# Tuning a nanobody against UPF0102 protein CVT93_04115

The target was UPF0102 protein CVT93_04115, from unclassified Bacteroidota.

Target sequence: MMQRSDRGETGRIGEREAERFLHKEGLKTLDKNWRAGHREIDLIMEGVDGIHFVEVRTLRVPNIHEPFESITRKKQMLLMSAARAYLASRRLYNEAIFDIVSVVLNGDKAEIQYFPDAFSPDW

Starting nanobody, numbered sequentially: QVQLVESGGGLVQAGDSLRLSCAASGRTFSRATMGWFRQALGKEREFVAVIKGSRKGTYYTDSVKGRFTISRDNAKNTVYLQMNSLKPEDTAVYYCARGVLVYTRDDGLKLTPKYWGQGTQVTVSS

Structure prediction before any mutation:
């Protein structure tokens, strides 16, 4: 592809805005857009409480539906599989925490909603 | 930082009811797996009840089934344990716990009761 789509650029802007927000929350970036096979994680951040695996959801205005504070069960399972692989590969023996950051772009402004600890797997 | 504070314990007679409360703060509550454990004098801490965060799901140790009910109020960040038909054998310190995912070499990624309250004493006299 010679040119990225508007959705691809929107996603990158949203991830950048989410990362900046999370730095102000006291988290430190470990990896971005981490991939291993079909496993993908948008942001991986270190906090005093453990390793945060962050899903970033970005939308442009207008949006009649707010970005949801949860993700599908299928996506939760995929994120958990990816987190397990990341922790194993880095030998990080820590608490694993799953966050959602919703970014709503309105022109040059970004509105952030942060949902820390957004899901807990029921096992 | 997670904080859990239990309340509602006391001295009651066999057959009485009590309701324990556990107020949670410090992290998102609404999706957390929360549980009650108890420890009688001279015994190890044992599981009593669990309520899952993302779906309705409760589990109880056999000795309390039909008598105890765990519930949650996400608006108040509080977990409850309704204890009916209390028996002297229910005498213990009752602890609220929050489960979190922890990665270890031996167990992998496992749900673990990591955060605990200070406990509340329940004493059931005959």
């Amino acid at each position: 592809m010679m040119q990225r789509s508007d959705r691809g650029e929107t996603g990158r802007i949203g991830e950048r805005e989410a990362e900046r927000f999370l730095h102000k929350e006291g988290l430190k970036t470990l990896d971005k857009n981490w991939r291993a096979g079909h496993r993908e994680i948008d942001l991986i951040m270190e906090g005093v409480d453990g390793i945060h695996f962050v899903e970033v959801r970005t939308l442009r205005v207008p949006n009649i539906h707010e970005p949801f504070e949860s993700i599908t069960r299928k996506k939760q399972m995929l994120l958990m599989s990816a987190a397990r692989a990341y922790l194993a590969s880095r030998r990080l023996y820590n608490e694993a925490i799953f966050d959602i950051v919703s970014v709503v772009l309105n022109g040059d402004k970004a509105e952030i909603q942060y949902f820390p600890d957004a899901f807990s797997p029921d096992w | 930082q997670v904080q859990l504070v239990e309340s509602g314990g006391g001295l009651v007679q066999a057959g009485d009811s009590l309701r324990l409360s556990c107020a949670a703060s410090g992290r998102t509550f609404s999706r957390a797996t929360m549980g009650w454990f108890r420890q009688a004098l001279g015994k190890e801490r044992e599981f009593v009840a669990v309520i899952k965060g993302s779906r309705k799901g409760t589990y109880y140790t056999d000795s309390v089934k039909g008598r105890f009910t765990i519930s949650r109020d996400n608006a108040k960040n509080t977990v409850y344990l309704q204890m009916n038909s209390l028996k002297p054998e229910d005498t213990a310190v009752y602890y609220c716990a929050r489960g979190v995912l922890v990665y270890t070499r031996d167990d992998g990624l496992k749900l673990t009761p990591k955060y605990w309250g200070q406990g509340t004493q329940v004493t059931v006299s005959s």

Nothing was measured in a lab, so every structure and outcome here is a computed prediction.

## Mutant 1: Y103K

The binder's Y103, in CDR3, lay against the target's L87, A88 and Y93, and its backbone hydrogen-bonded to that of N94. With Y103K, predicted binding came out far weaker than for the running best, at this point the starting nanobody. The complex could not be modelled reliably. A charged, flexible lysine was probably a poor substitute for a ring on this largely nonpolar patch.

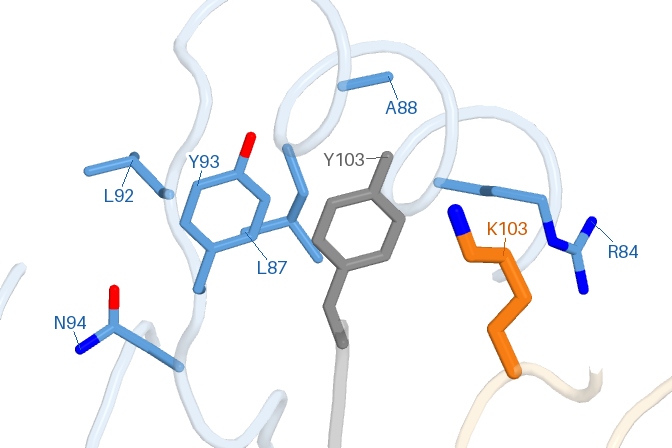
Y103K overlaid on the earlier pose near target L87, A88 and Y93, with the old side chain gray, the new one orange and target residues blue. Dashes in these pictures mark polar contacts in a single prediction; the text follows the consensus of the predictions, so the two can differ.

## Mutant 2: Y103T

Threonine was tried in place of the same ring, over target L87, A88 and Y93. For predicted binding, Y103T was strongly detrimental. Again, no dependable pose emerged. Since threonine is uncharged, the two results suggested that the patch needed tyrosine's broad aromatic surface.

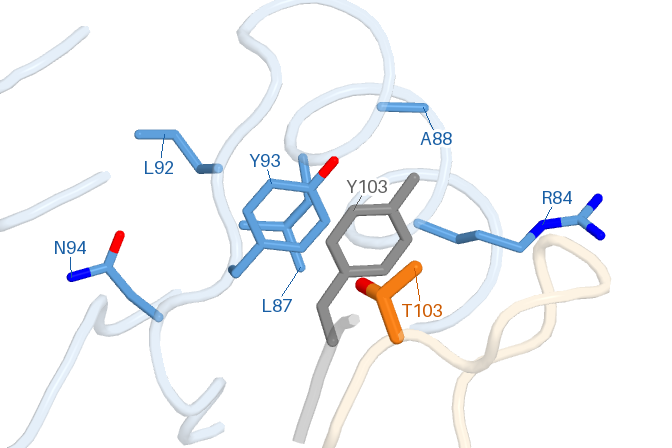
Y103T beside target L87, A88, Y93 and N94.

## Mutant 3: Y115I

At the end of CDR3, Y115 hydrogen-bonded to the target's E95. The predicted consequence of Y115I for complex formation was a loss.

Isoleucine, which has no hydroxyl, made no consistent contact, and the binder shifted. Its L101 and Y103 picked up packing on target A96 and R84, respectively. In CDR1, however, R27 lost its salt bridges to target E95 and D117, and R31 its hydrogen bond to the A118 backbone. The tyrosine may have helped orient the whole binder.

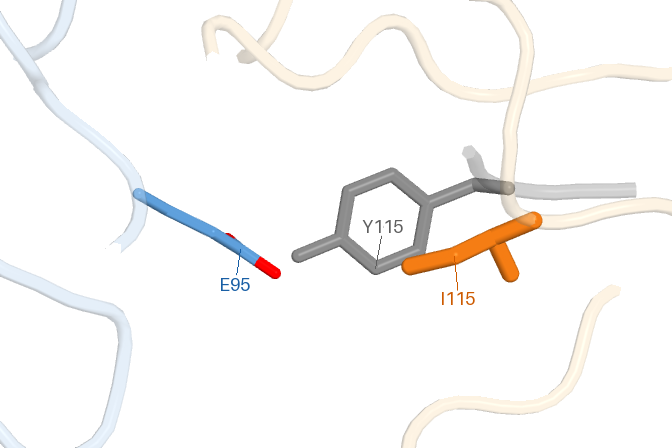
Y115I near target E95.

## Mutant 4: L109F

L109, in CDR3, only grazed the target's helical M80, R84 and L87 and the strand residue A96. When L109F was introduced, modelled binding improved, and this mutant became the running best.

Phenylalanine settled against all of those residues and A83 as well, while the binder's K114 gained a hydrogen bond to the backbone of target D49. The larger ring probably filled nonpolar space that leucine had left open.

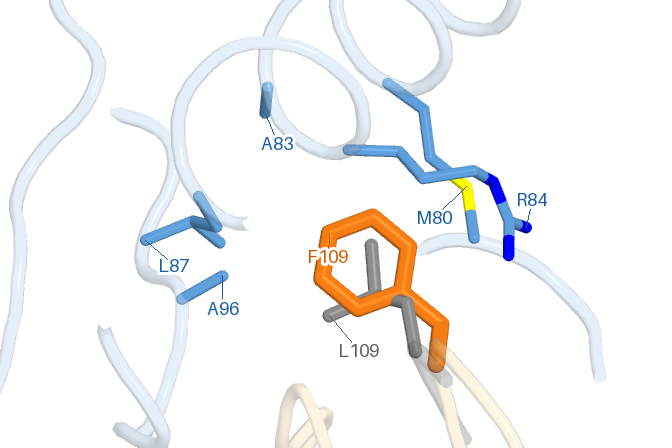
L109F among target M80, A83, R84, L87 and A96.

## Mutant 5: V100T

V100, also in CDR3, rested against target E95. With V100T, computed binding came out much weaker than for the running best. Threonine hardly reached E95, and the bond from binder K114 to target D49 disappeared. The two side chains are similar in shape, so the cost may have come from putting a hydroxyl where a methyl group had packed.

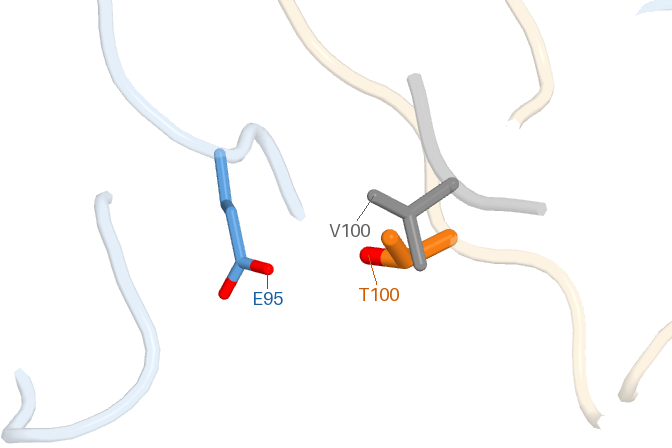
V100T next to target E95.

## Mutant 6: S54F

S54, in CDR2, brushed the target's loop residues S120 and D122. For binding as modelled, S54F was highly detrimental. The prediction gave no trustworthy pose, leaving the cause uncertain, though a bulky ring may have been hard to accommodate at this edge of the interface.

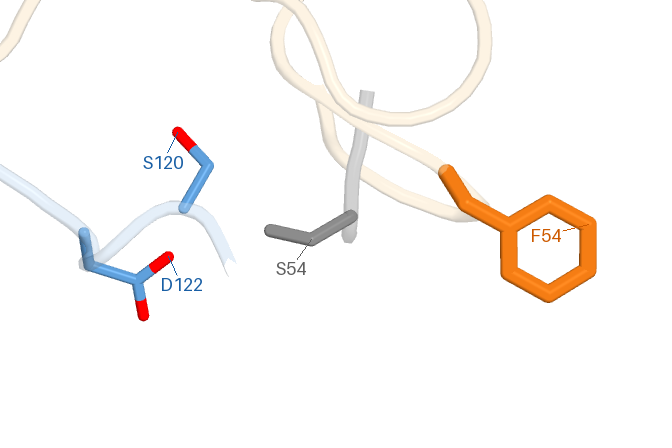
S54F superimposed on the earlier pose near target S120 and D122.

## Mutant 7: S54F + L101F

This mutant changed both S54, lightly touching target S120 and D122, and CDR3's L101, which packed against target M80 and F98 and shared a backbone hydrogen bond with A96. The computed consequence of S54F + L101F was a large loss. No reliable complex was found. S54F had done similar damage alone, so little could be inferred about L101F.

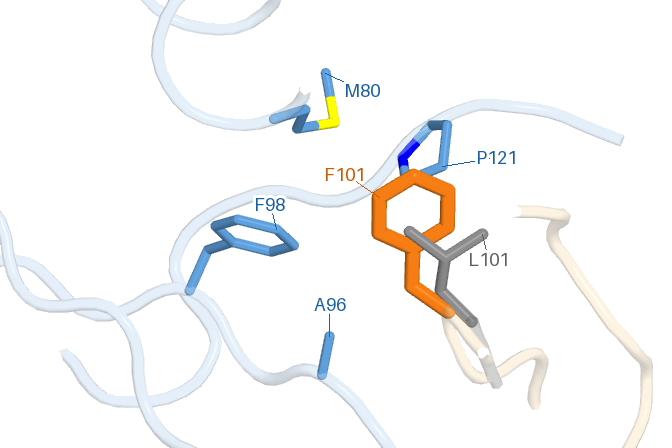
The L101F substitution of this pair, with target M80, A96, F98 and P121.

## Mutant 8: L101F

Here only L101, the leucine against target M80 and F98, was replaced. When L101F was introduced, predicted binding weakened. Phenylalanine kept the backbone bond to A96 but packed against the target's S120, P121 and W123 instead. In this background, the new loop contacts apparently did not make up for those it left behind.

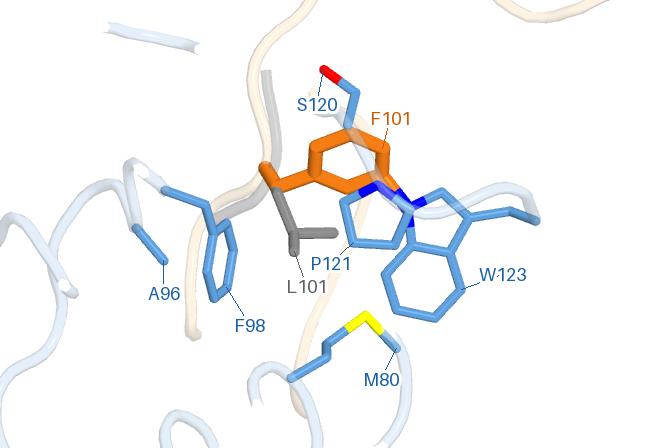
L101F with target M80, A96, F98, S120, P121 and W123.

## Mutant 9: K52Y + V100T

K52, in CDR2, leaned on target W123, and V100 on target E95. With K52Y + V100T, modelled binding came out far below that of the running best.

The tyrosine touched D122 and W123, and the threonine still packed on E95. Binder L111 and P113 gained contacts with D122 and W123, respectively, but K114 again lost its bond to target D49. V100T alone had been very costly, so K52Y could not be judged separately. The extra contacts did not rescue the pair.

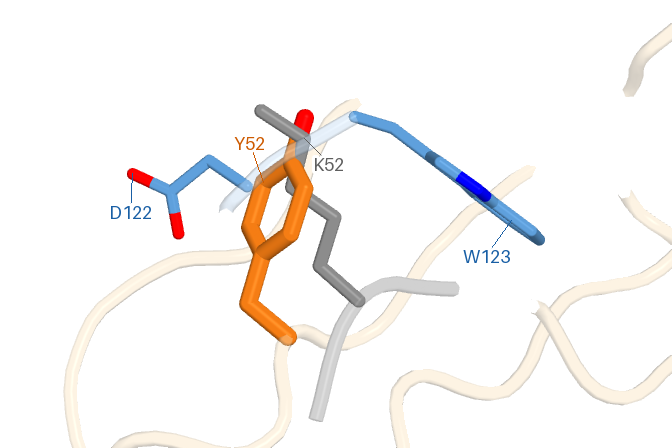
The K52Y substitution of this pair, beside target D122 and W123.

## Mutant 10: R105S

R105, in CDR3, lay against the target's Y93. For expected binding, R105S was severely detrimental, and the binder could not be placed with confidence. Arginine's long chain and flat, charged tip suit an aromatic neighbor, whereas serine was probably too short to reach it.

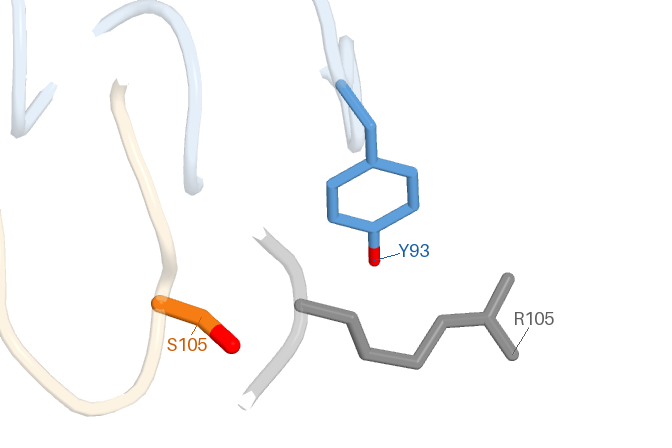
R105S laid over the earlier pose beside target Y93.

## Mutant 11: Y115M

Methionine was tried at Y115, the hydrogen-bond partner of target E95. The predicted consequence of Y115M for complex formation was a heavy loss.

Methionine found no lasting contact. Binder R31 now touched target F68, and K52 formed a salt bridge with D122, but R27's salt bridges and R31's bond to target A118 vanished. Both replacements for Y115 had disrupted the same CDR1 contacts, supporting a role for tyrosine in positioning the binder.

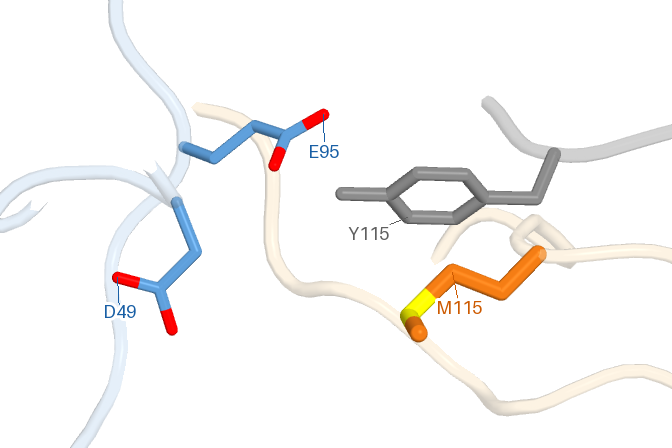
Y115M near target D49 and E95.

## Mutant 12: L101F + G108D

In CDR3, L101 packed against target M80 and F98, while G108 made only glancing contact with target R84. When L101F + G108D was introduced, computed binding improved. The pair joined L109F in the running best.

F101 kept its backbone bond to A96 and lay against target S120, P121 and D122, while D108 had no persistent partner. Binder T28, V102 and Y103 gained packing on target D117, N94 and R84, respectively. Binder F109 lost touch with A83, L111 with W123, and Y115 no longer hydrogen-bonded to E95, so that bond itself was evidently dispensable.

L101F alone had lowered predicted binding, so adding G108D turned the result around, although G108D was never tried by itself. The contacts did not explain how. Aspartate may have restricted the loop's shape or complemented the positive charge of nearby target R84.

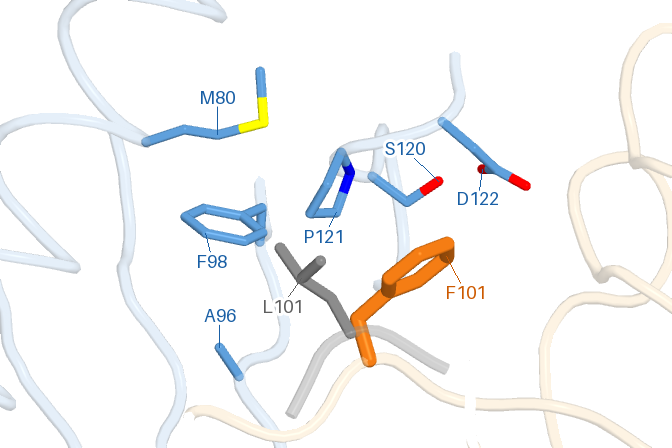
The L101F substitution of this pair, with target M80, A96, F98, S120, P121 and D122.

## Mutant 13: R105S

R105 still rested on target Y93 in the updated binder. With R105S, predicted binding came out far weaker than for the running best. As before, there was no credible pose, suggesting that the long side chain mattered in both backgrounds.

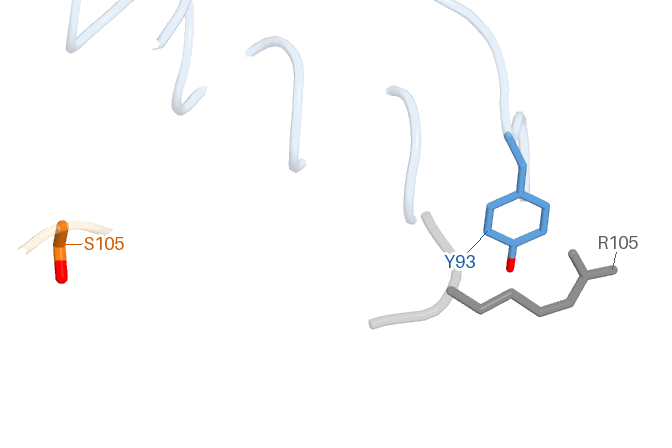
R105S overlaid on the earlier pose at target Y93.

## Mutant 14: K114N

K114, in CDR3, formed a salt bridge with target E95 and a hydrogen bond to the D49 backbone. For modelled binding, K114N was very detrimental. The complex had no well-defined arrangement. Asparagine is shorter and neutral, so it probably lacked both the reach and the charge for these partners.

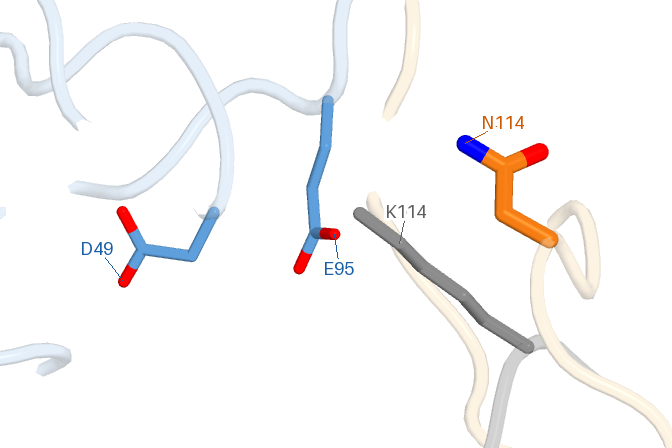
K114N near target D49 and E95.

## Mutant 15: S54F

In the running best, CDR2's S54 had no regular contact with the target. The computed consequence of S54F was a large loss.

This time the ring was modelled against target Q76 and F119, and binder F109 regained A83. However, binder T28 lost its hydrogen bond to the P116 backbone and its packing on D117, and K114 lost its bond to D49. Making room for the ring may have pulled the binder away from more valuable contacts.

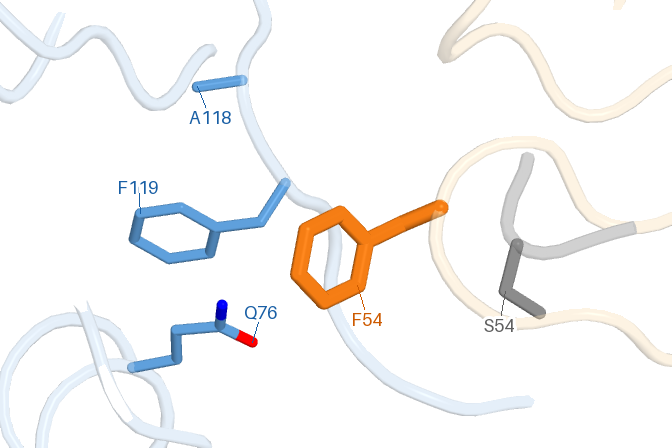
S54F near target Q76, A118 and F119, with the old binder superimposed on the new pose.

## Mutant 16: V102I

V102, in CDR3, sat against target N94. When V102I was introduced, predicted binding stayed about the same, and the running best was kept. Isoleucine touched E95 as well as N94, but its extra carbon apparently added little against these polar residues.

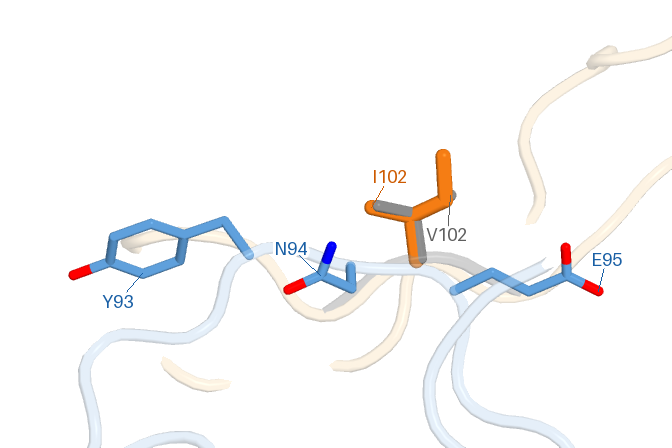
V102I beside target Y93, N94 and E95.

## The final design

The best design overall carried L101F + G108D + L109F. It was predicted to bind far better than the starting nanobody, with moderate confidence in the modelled interface.

Final sequence: QVQLVESGGGLVQAGDSLRLSCAASGRTFSRATMGWFRQALGKEREFVAVIKGSRKGTYYTDSVKGRFTISRDNAKNTVYLQMNSLKPEDTAVYYCARGVFVYTRDDDFKLTPKYWGQGTQVTVSS

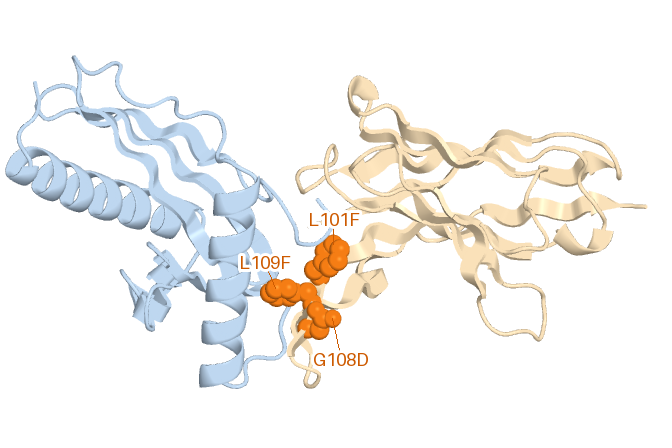
The final complex, with the target pale blue, the binder pale orange and the substituted side chains as orange spheres.

## What this target wants

The predictions favored a CDR3 that covered the target's helix around R84, L87 and A88 with aromatic rings, supplied by Y103 and F109. Next to them, the binder's long R105 lay on target Y93, and backbone hydrogen bonds from binder positions 101 and 103 held target A96 and N94. Phenylalanine at 101 was favored only together with aspartate at 108.

The target's acidic E95 and D117 were met by positive binder side chains: K114 at E95, R98 at D117 and R27 at both. Of these, only K114 was tested. In CDR1, T28 and R31 hydrogen-bonded to the target backbone at P116 and A118. Among the residues tried, the predictions preferred nonpolar valine at binder position 100, tyrosine at 115 and a small serine at 54, while 102 accepted valine or isoleucine.

They argued against removing the rings at 103 and 115, shortening R105 or K114, making position 100 polar, and placing a bulky ring at 54. New contacts were often not enough when established ones were lost elsewhere.